The binder covers a surface of glycine cleavage system protein H, from Alphaproteobacteria, that is formed by several strands and their adjoining loops. Valines, alanines and a proline make up a nonpolar patch, bordered by lysines, arginines and a glutamate.

Target sequence: MANVSGCELPDHLLYDVANHLWYEPIDGGLVRFGMTSIAMALADNKLFAFTPKRVGRDFEKGKSCAVIESGKWVGPARAAFAGVVTEVNEALIKRPMLAVMDPYGKGWMLIARPSEADPLAGLLAGAAMQQAYADWMRDNNFAGCPPVSQ

Starting minibinder, 86 residues: MKLSEFFIPSRLENNEKFKEVRKEFYEFLMNEDDDDNVTEETFAEKTDKFFKSLMKKYGFSPEFKEEIKEYFAENAKFFLEFIEKR

Predicted structure:
Amino acid sequence: MANVSGCELPDHLLYDVANHLWYEPIDGGLVRFGMTSIAMALADNKLFAFTPKRVGRDFEKGKSCAVIESGKWVGPARAAFAGVVTEVNEALIKRPMLAVMDPYGKGWMLIARPSEADPLAGLLAGAAMQQAYADWMRDNNFAGCPPVSQ
Amino acid sequence: MKLSEFFIPSRLENNEKFKEVRKEFYEFLMNEDDDDNVTEETFAEKTDKFFKSLMKKYGFSPEFKEEIKEYFAENAKFFLEFIEKR
Repeated sequence: MANVSGCELPDHLLYDVANHLWYEPIDGGLVRFGMTSIAMALADNKLFAFTPKRVGRDFEKGKSCAVIESGKWVGPARAAFAGVVTEVNEALIKRPMLAVMDPYGKGWMLIARPSEADPLAGLLAGAAMQQAYADWMRDNNFAGCPPVSQ
Repeated sequence: MKLSEFFIPSRLENNEKFKEVRKEFYEFLMNEDDDDNVTEETFAEKTDKFFKSLMKKYGFSPEFKEEIKEYFAENAKFFLEFIEKR
């Protein structure tokens, strides 16, 4: 478990630092992904709505695959690869706060089938990911992740 | 994200019709994000037109319609900033 300025970042995941999503390759050439603890901290740990693209819809690299409504803003979740939605987390639709409480477990957003050959090539892990988040936090004046529990 | 407090009106939070309207509105926003040719002017026109079509499809009291209109106008402004930055 990596920790950058109080933000937990599991070692087995791949990260899009700029768009604050985590990615996990799973069986069958599919990819599961969701929002990081850093995305939740940017939303002040308050999520009101999660509206994904429906199963069977495609999404383009860098375009929206979901809309996120927080107490602060409404904005897109922007995917790091082009693909087709194969599964959505219905539990997260019903209880958006699952992403705040358990961002890397019950708070997952989508499972998708990539439509490109190397969908995860631009993502970061390990020491490179930790350095990229440290740089991003400095460049964006992000103080770190406050405790979520309580 | 440079915003003051943003709240869903309490009367709308658990309203089942509003939940469906919100879902359709966010699908509209994602469709606009898919369109590379969106401008501030065309987005405003499309959003107003889409809001009117939703109010025609769903029955709401005049008071609810005004609250929903304000809610959509605010959310559309936030989302447009993300579209313009892509």

Binder helices 2 and 4 make most of the contacts, covering target V67, V74 and P76, while acidic binder residues meet target K53, R54, R57, K63 and R78. All structures and binding changes described here are computed from modelled complexes, and none is measured. Every swap is made in the binder, and each variant is compared with the template, the best design up to that point.

The first variant, M30W, replaces a helix 2 methionine that lies against target K53, S64, A66 and V67. It is predicted to bind much worse, and the model cannot place it on the target with confidence. The rigid indole is probably too bulky for a site that suits a slender, flexible chain.

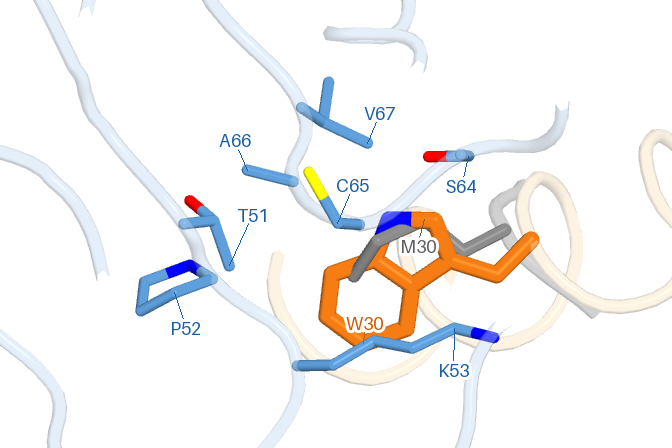
M30W, with the old side chain in gray, the new one in orange and target residues, including K53, S64, A66 and V67, in blue. Each close-up shows one of several predicted models, with close polar atoms joined by dashes; the discussion ignores those that don't recur across predictions.

F82L changes a helix 4 residue whose ring rests on target G75 and P76 and whose backbone hydrogen-bonds to target R78. Predicted binding is essentially unchanged, and the template stays. Leucine gives up G75 but keeps P76 and the backbone bond, so the ring appears dispensable.

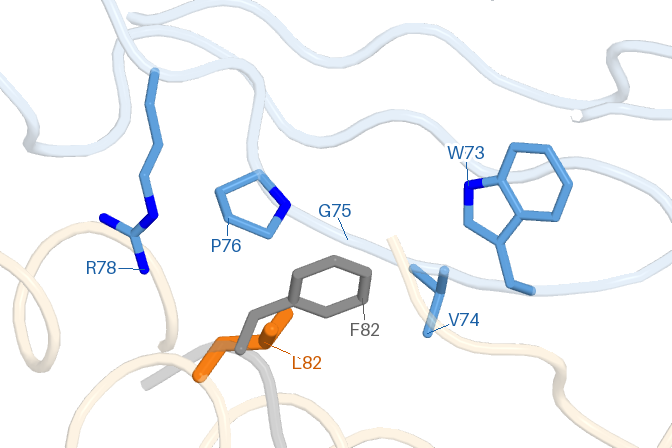
F82L beside target G75, P76 and R78.

Y26V/D34R/D36E/F82Y alters F82 along with Y26, which covers target T51, V67, E69 and V74 and hydrogen-bonds to E69. It also replaces D34, salt-bridged to target K53 and R57, and D36, salt-bridged to target K63. The variant is predicted to bind far worse and yields no reliable complex. Shrinking Y26 and putting a positive charge among basic residues are both plausible causes, but no swap is isolated.

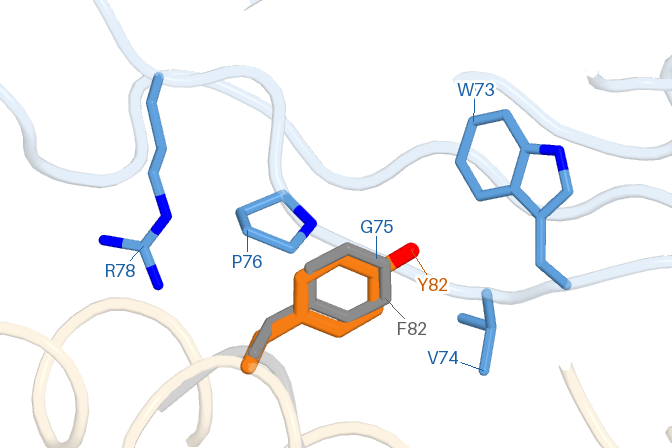
F82Y, one swap of this variant, near target G75, P76 and R78.

D33T removes a carboxylate from a residue that hydrogen-bonds to the side chain and backbone of target S64 and pairs with target R78. The result is much worse predicted binding. Threonine retains only a backbone hydrogen bond to R78, and binder Y26 loses target V74. Despite new salt bridges elsewhere, a neutral, branched residue seems unable to replace the aspartate's hold on S64.

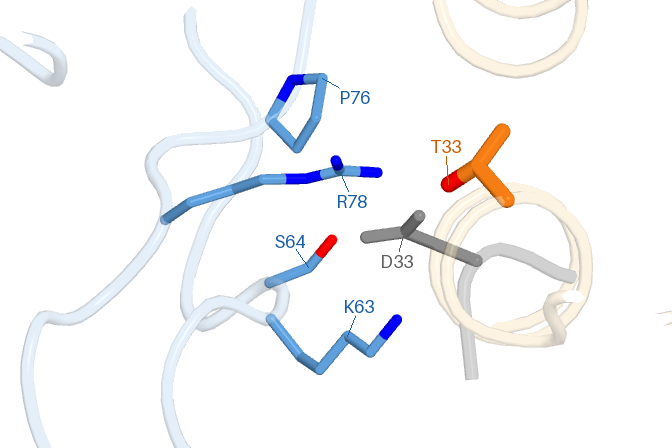
D33T with target K63, S64 and R78.

M1F changes the first residue of the binder, which has no consistent contact with the target. The variant is predicted to bind about as well as the template and is not kept. The phenylalanine finds no partner either.

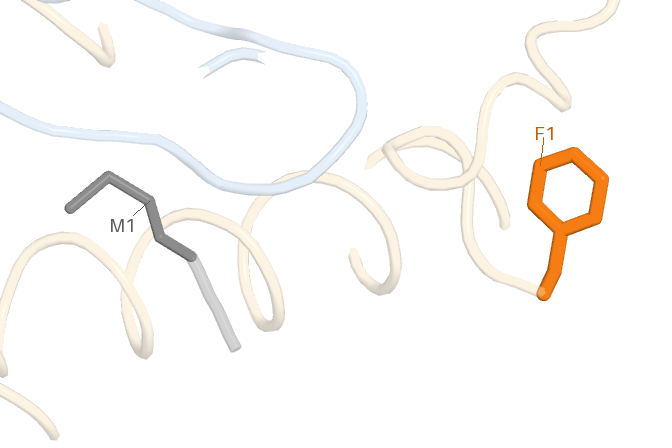
M1F, with the old binder overlaid on the new pose and no target residue close enough to draw.

M30Y returns to the methionine seated against target K53, S64, A66 and V67. This variant is predicted to bind far worse. The binder settles in a different position, with the tyrosine against target T51 and R54 and hydrogen-bonded to the backbone of target P52. Together with M30W, this suggests that the original site cannot accommodate a large ring.

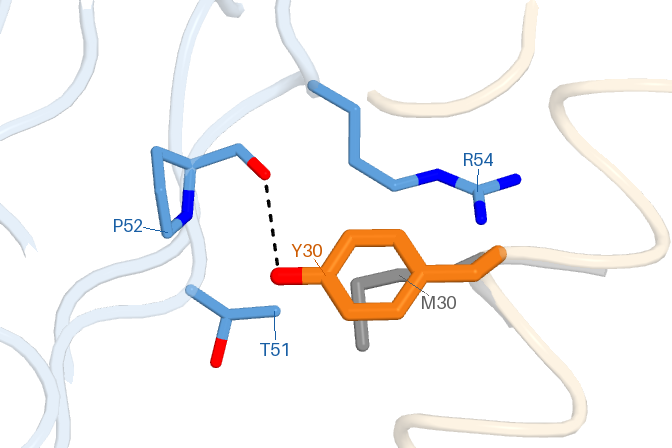
M30Y near target T51, P52 and R54, with the old binder overlaid on the new pose.

Y26F/D34A/Y71F/F82Q removes both tyrosine hydroxyls that bond to target E69, the carboxylate that bridges target K53 and R57, and the ring over target P76. Predicted binding is much worse. F26 still touches E69 but cannot hydrogen-bond to it, F71 disengages and A34 forms no salt bridge, whereas Q82 preserves the contacts of its position. The lost polar bonds are the likely cause, though their shares cannot be separated.

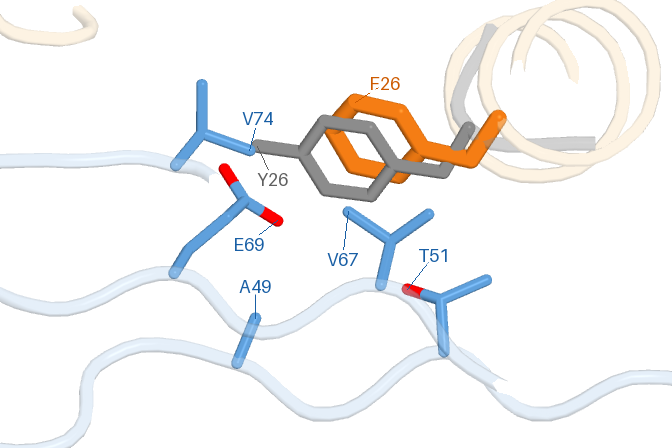
Y26F, one swap of this variant, with target T51, V67, E69 and V74.

F78E replaces a helix 4 ring that leans on target W73 and V74. The variant is predicted to bind better and becomes the template. The glutamate hydrogen-bonds to the backbone of V74, and binder M30 gains contact with target T51. A polar side chain may suit this spot, beside an accessible stretch of target backbone, better than an aromatic one.

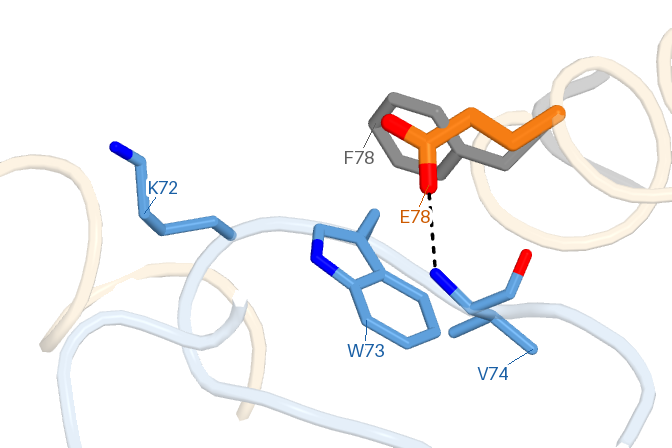
F78E beside target K72, W73 and V74.

I83V shortens a helix 4 residue that only grazes target R78. It is predicted to bind worse. Valine grazes R78 in the same way, and a backbone hydrogen bond to target K63 passes from binder D34 to D33. These small differences do not explain the loss.

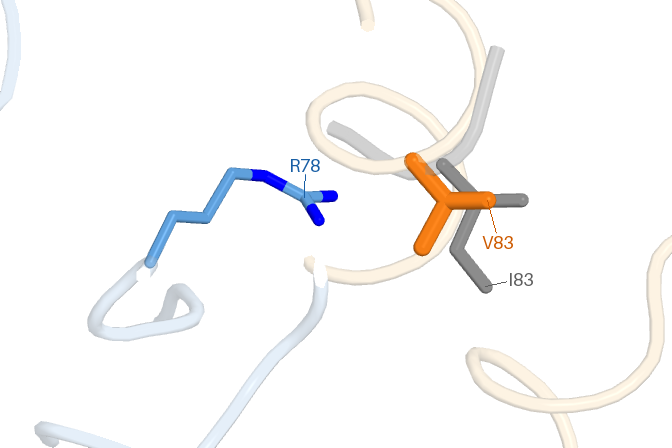
I83V next to target R78.

F7L changes a helix 1 residue in marginal contact with target G71. Predicted binding holds level, so the template is retained. Leucine loses that contact, which apparently contributes little.

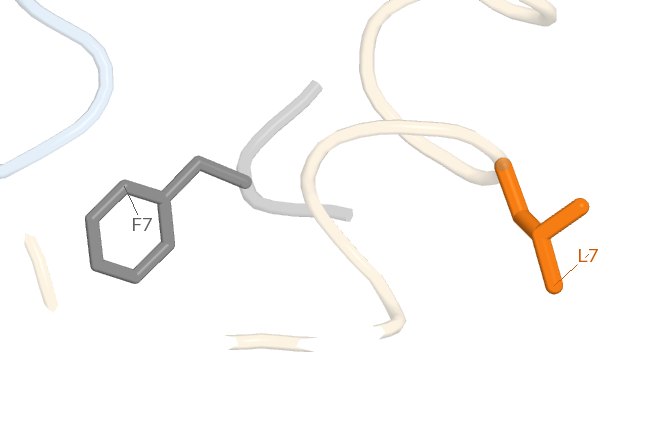
F7L, with the old binder overlaid on the new pose and no target residue within drawing range.

S4N/K23R/Y71S/N75D alters residues that respectively skim target G71, sit near the like charge of target R54, hydrogen-bond to target E69 and touch target V74. The variant is predicted to bind about the same and is not adopted. R23 adds a hydrogen bond to the backbone of target P52, D75 keeps V74, and N4 and S71 have no lasting contacts. Either the Y71 bond is dispensable or another swap offsets its loss.

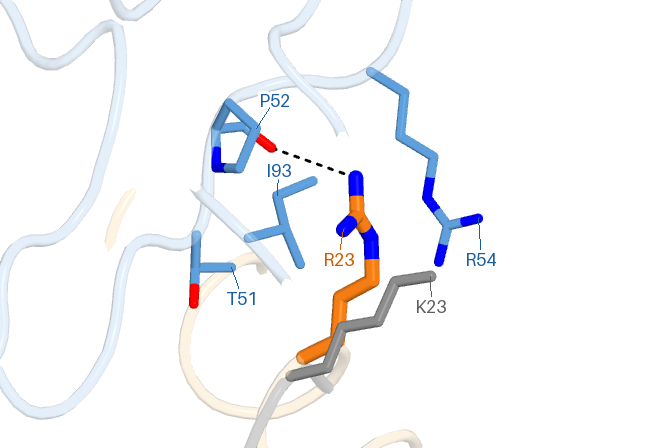
K23R, one swap of this variant, with target T51, P52 and R54.

R86Y replaces the binder's last residue, which lies against target R78 and near target K63 despite sharing their charge. The variant is predicted to bind much worse. Tyrosine just brushes K63, the binder moves, and binder N31 loses its bond to target R57. Removing an apparent repulsion does not help here, and the contacts leave the cause of the movement unclear.

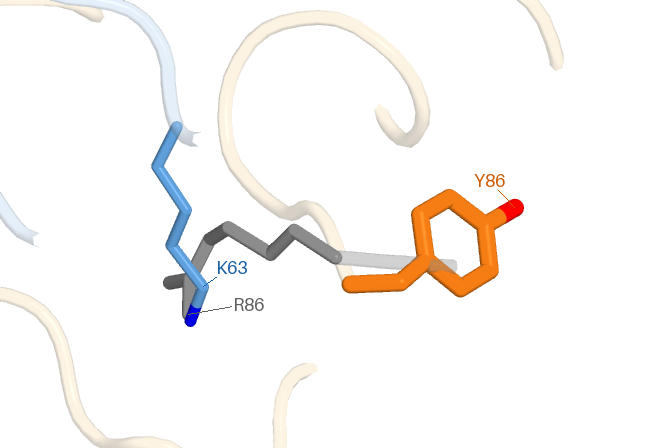
R86Y near target K63, with the old binder overlaid on the new pose.

E78K reverses the charge of the residue bonded to the backbone of target V74. There is no appreciable change in predicted binding, and E78 stays. Lysine makes only glancing contact with target K72, W73 and V74, while binder F82 gains W73. The benefit of F78E may therefore owe more to replacing the ring with a polar chain than to a particular charge or bond.

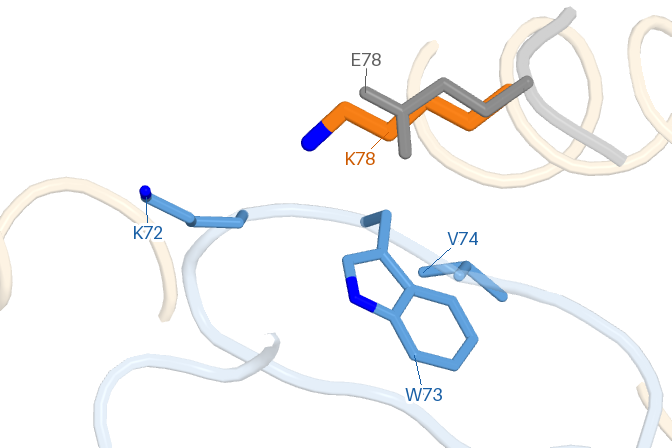
E78K beside target K72, W73 and V74.

I8L/E78L/F82L/I83D changes residues that respectively touch target F48, bond to target V74, cover target G75 and P76, and graze target R78. A large drop in predicted binding follows. L8 leaves F48, L78 cannot make the hydrogen bond, L82 and binder F79 both lose G75, and D83 remains marginal. F82L alone was neutral on an earlier template, which points to the other swaps or to their combination.

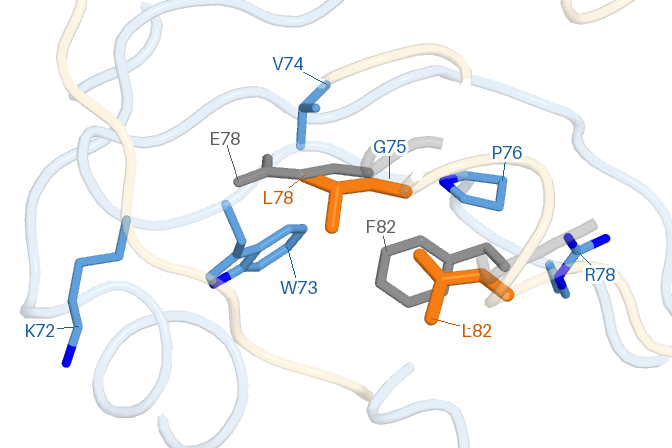
F82L and E78L, two swaps of this variant, along target W73, V74, G75 and P76.

P9L replaces a helix 1 proline with no regular target contact. The variant is predicted to bind better and takes over as the template. Leucine makes no regular contact in this model either, so the interface offers no explanation. Restoring a backbone amide hydrogen may help the helix form.

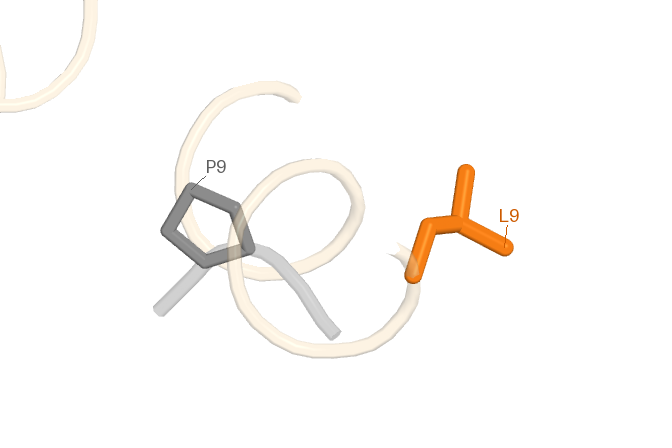
P9L, with the old binder overlaid on the new pose and no target residue near enough to show.

D34E lengthens the aspartate that bridges target K53 and R57 and bonds through its backbone to target K63. Although the charge is conserved, the variant is predicted to bind worse. Glutamate keeps K53, loses R57 and K63, and approaches the like charge of target E60. The extra methylene probably carries the carboxylate past its best position.

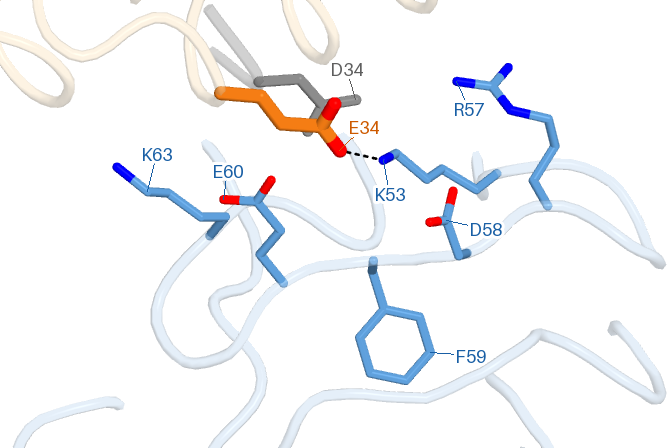
D34E among target K53, R57, E60 and K63.

F6L changes a helix 1 residue that touched target E69 and G71 in the starting design but has no persistent contact in the current template. Predicted binding is comparable, and the swap is not carried forward. Leucine also stays clear of the target, consistent with a peripheral position.

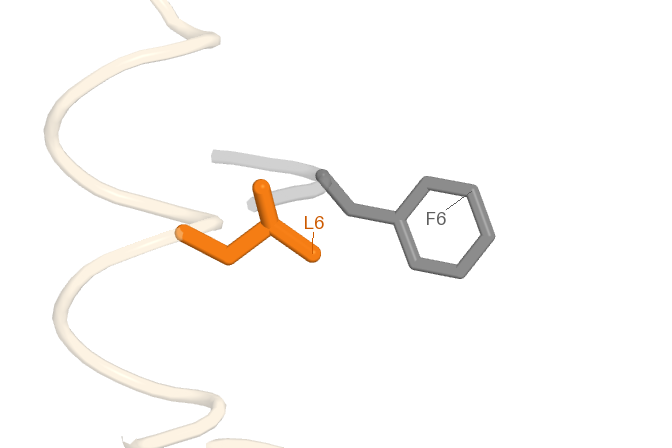
F6L, with the old binder overlaid on the new pose and no target residue close enough to appear.

E32I/F64D/N75R/F82M combines swaps at two positions away from the target with changes to N75, which touches target V74, and F82, which covers target G75 and P76. The variant is predicted to bind better and becomes the template. I32 and D64 remain out of contact, R75 keeps V74, and M82 adds target W73 to its position's contacts. Binder I83 gains target P76, while binder D33 loses its salt bridge to target R78. A closer fit of helix 4 may be responsible, but no single swap can be credited.

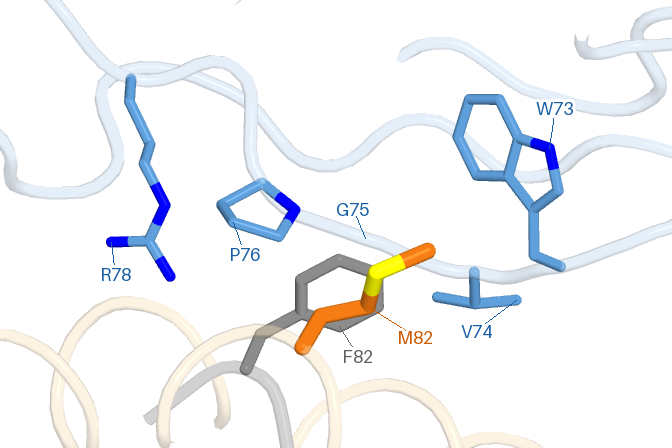
F82M, one swap of this variant, with target W73, G75, P76 and R78.

F79I replaces a helix 4 ring that spans target V67, V74, G75 and P76. This variant is predicted to bind worse. Isoleucine reaches only V74, binder M82 loses target W73, and binder I83 loses target P76. The shorter, branched chain probably leaves the nonpolar patch underfilled, and a new salt bridge between binder R75 and target E69 does not make up for it.

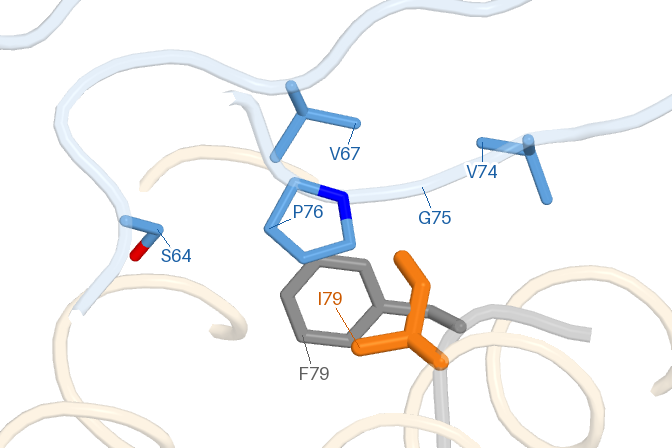
F79I facing target V67, V74, G75 and P76.

The best design overall carries P9L/E32I/F64D/N75R/F78E/F82M and is predicted to bind far better than the starting design. Its interface is modelled with confidence, and in that final model binder M1 and L9 also touch target F48.

Final sequence: MKLSEFFILSRLENNEKFKEVRKEFYEFLMNIDDDDNVTEETFAEKTDKFFKSLMKKYGFSPEDKEEIKEYFAERAKEFLEMIEKR

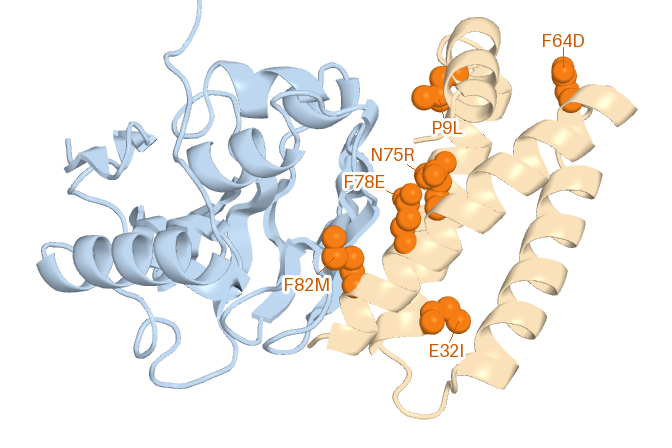
The final complex, with the target in pale blue, the binder in pale orange and side chains that differ from the start as orange spheres.

Against this target, the predictions favor a closely fitted nonpolar center: a flexible methionine at binder position 30 over target A66 and V67, and a phenylalanine at 79 across target V67, V74, G75 and P76. Tyrosine at binder position 26 adds coverage and a bond to target E69, although it was only changed alongside other residues. At the basic rim, they favor short carboxylates, with binder D33 holding target S64 and binder D34 reaching target K53 and R57. Binder position 78 does well with a polar chain of either charge, 82 accepts nonaromatic hydrophobic residues, and 9 prefers leucine to proline. The changes to avoid in the binder are large rings at 30, a smaller branched residue at 79, and a neutral residue at 33 or a longer one at 34. I83 and R86 are also best retained, since replacing either lowers predicted binding despite their modest contacts.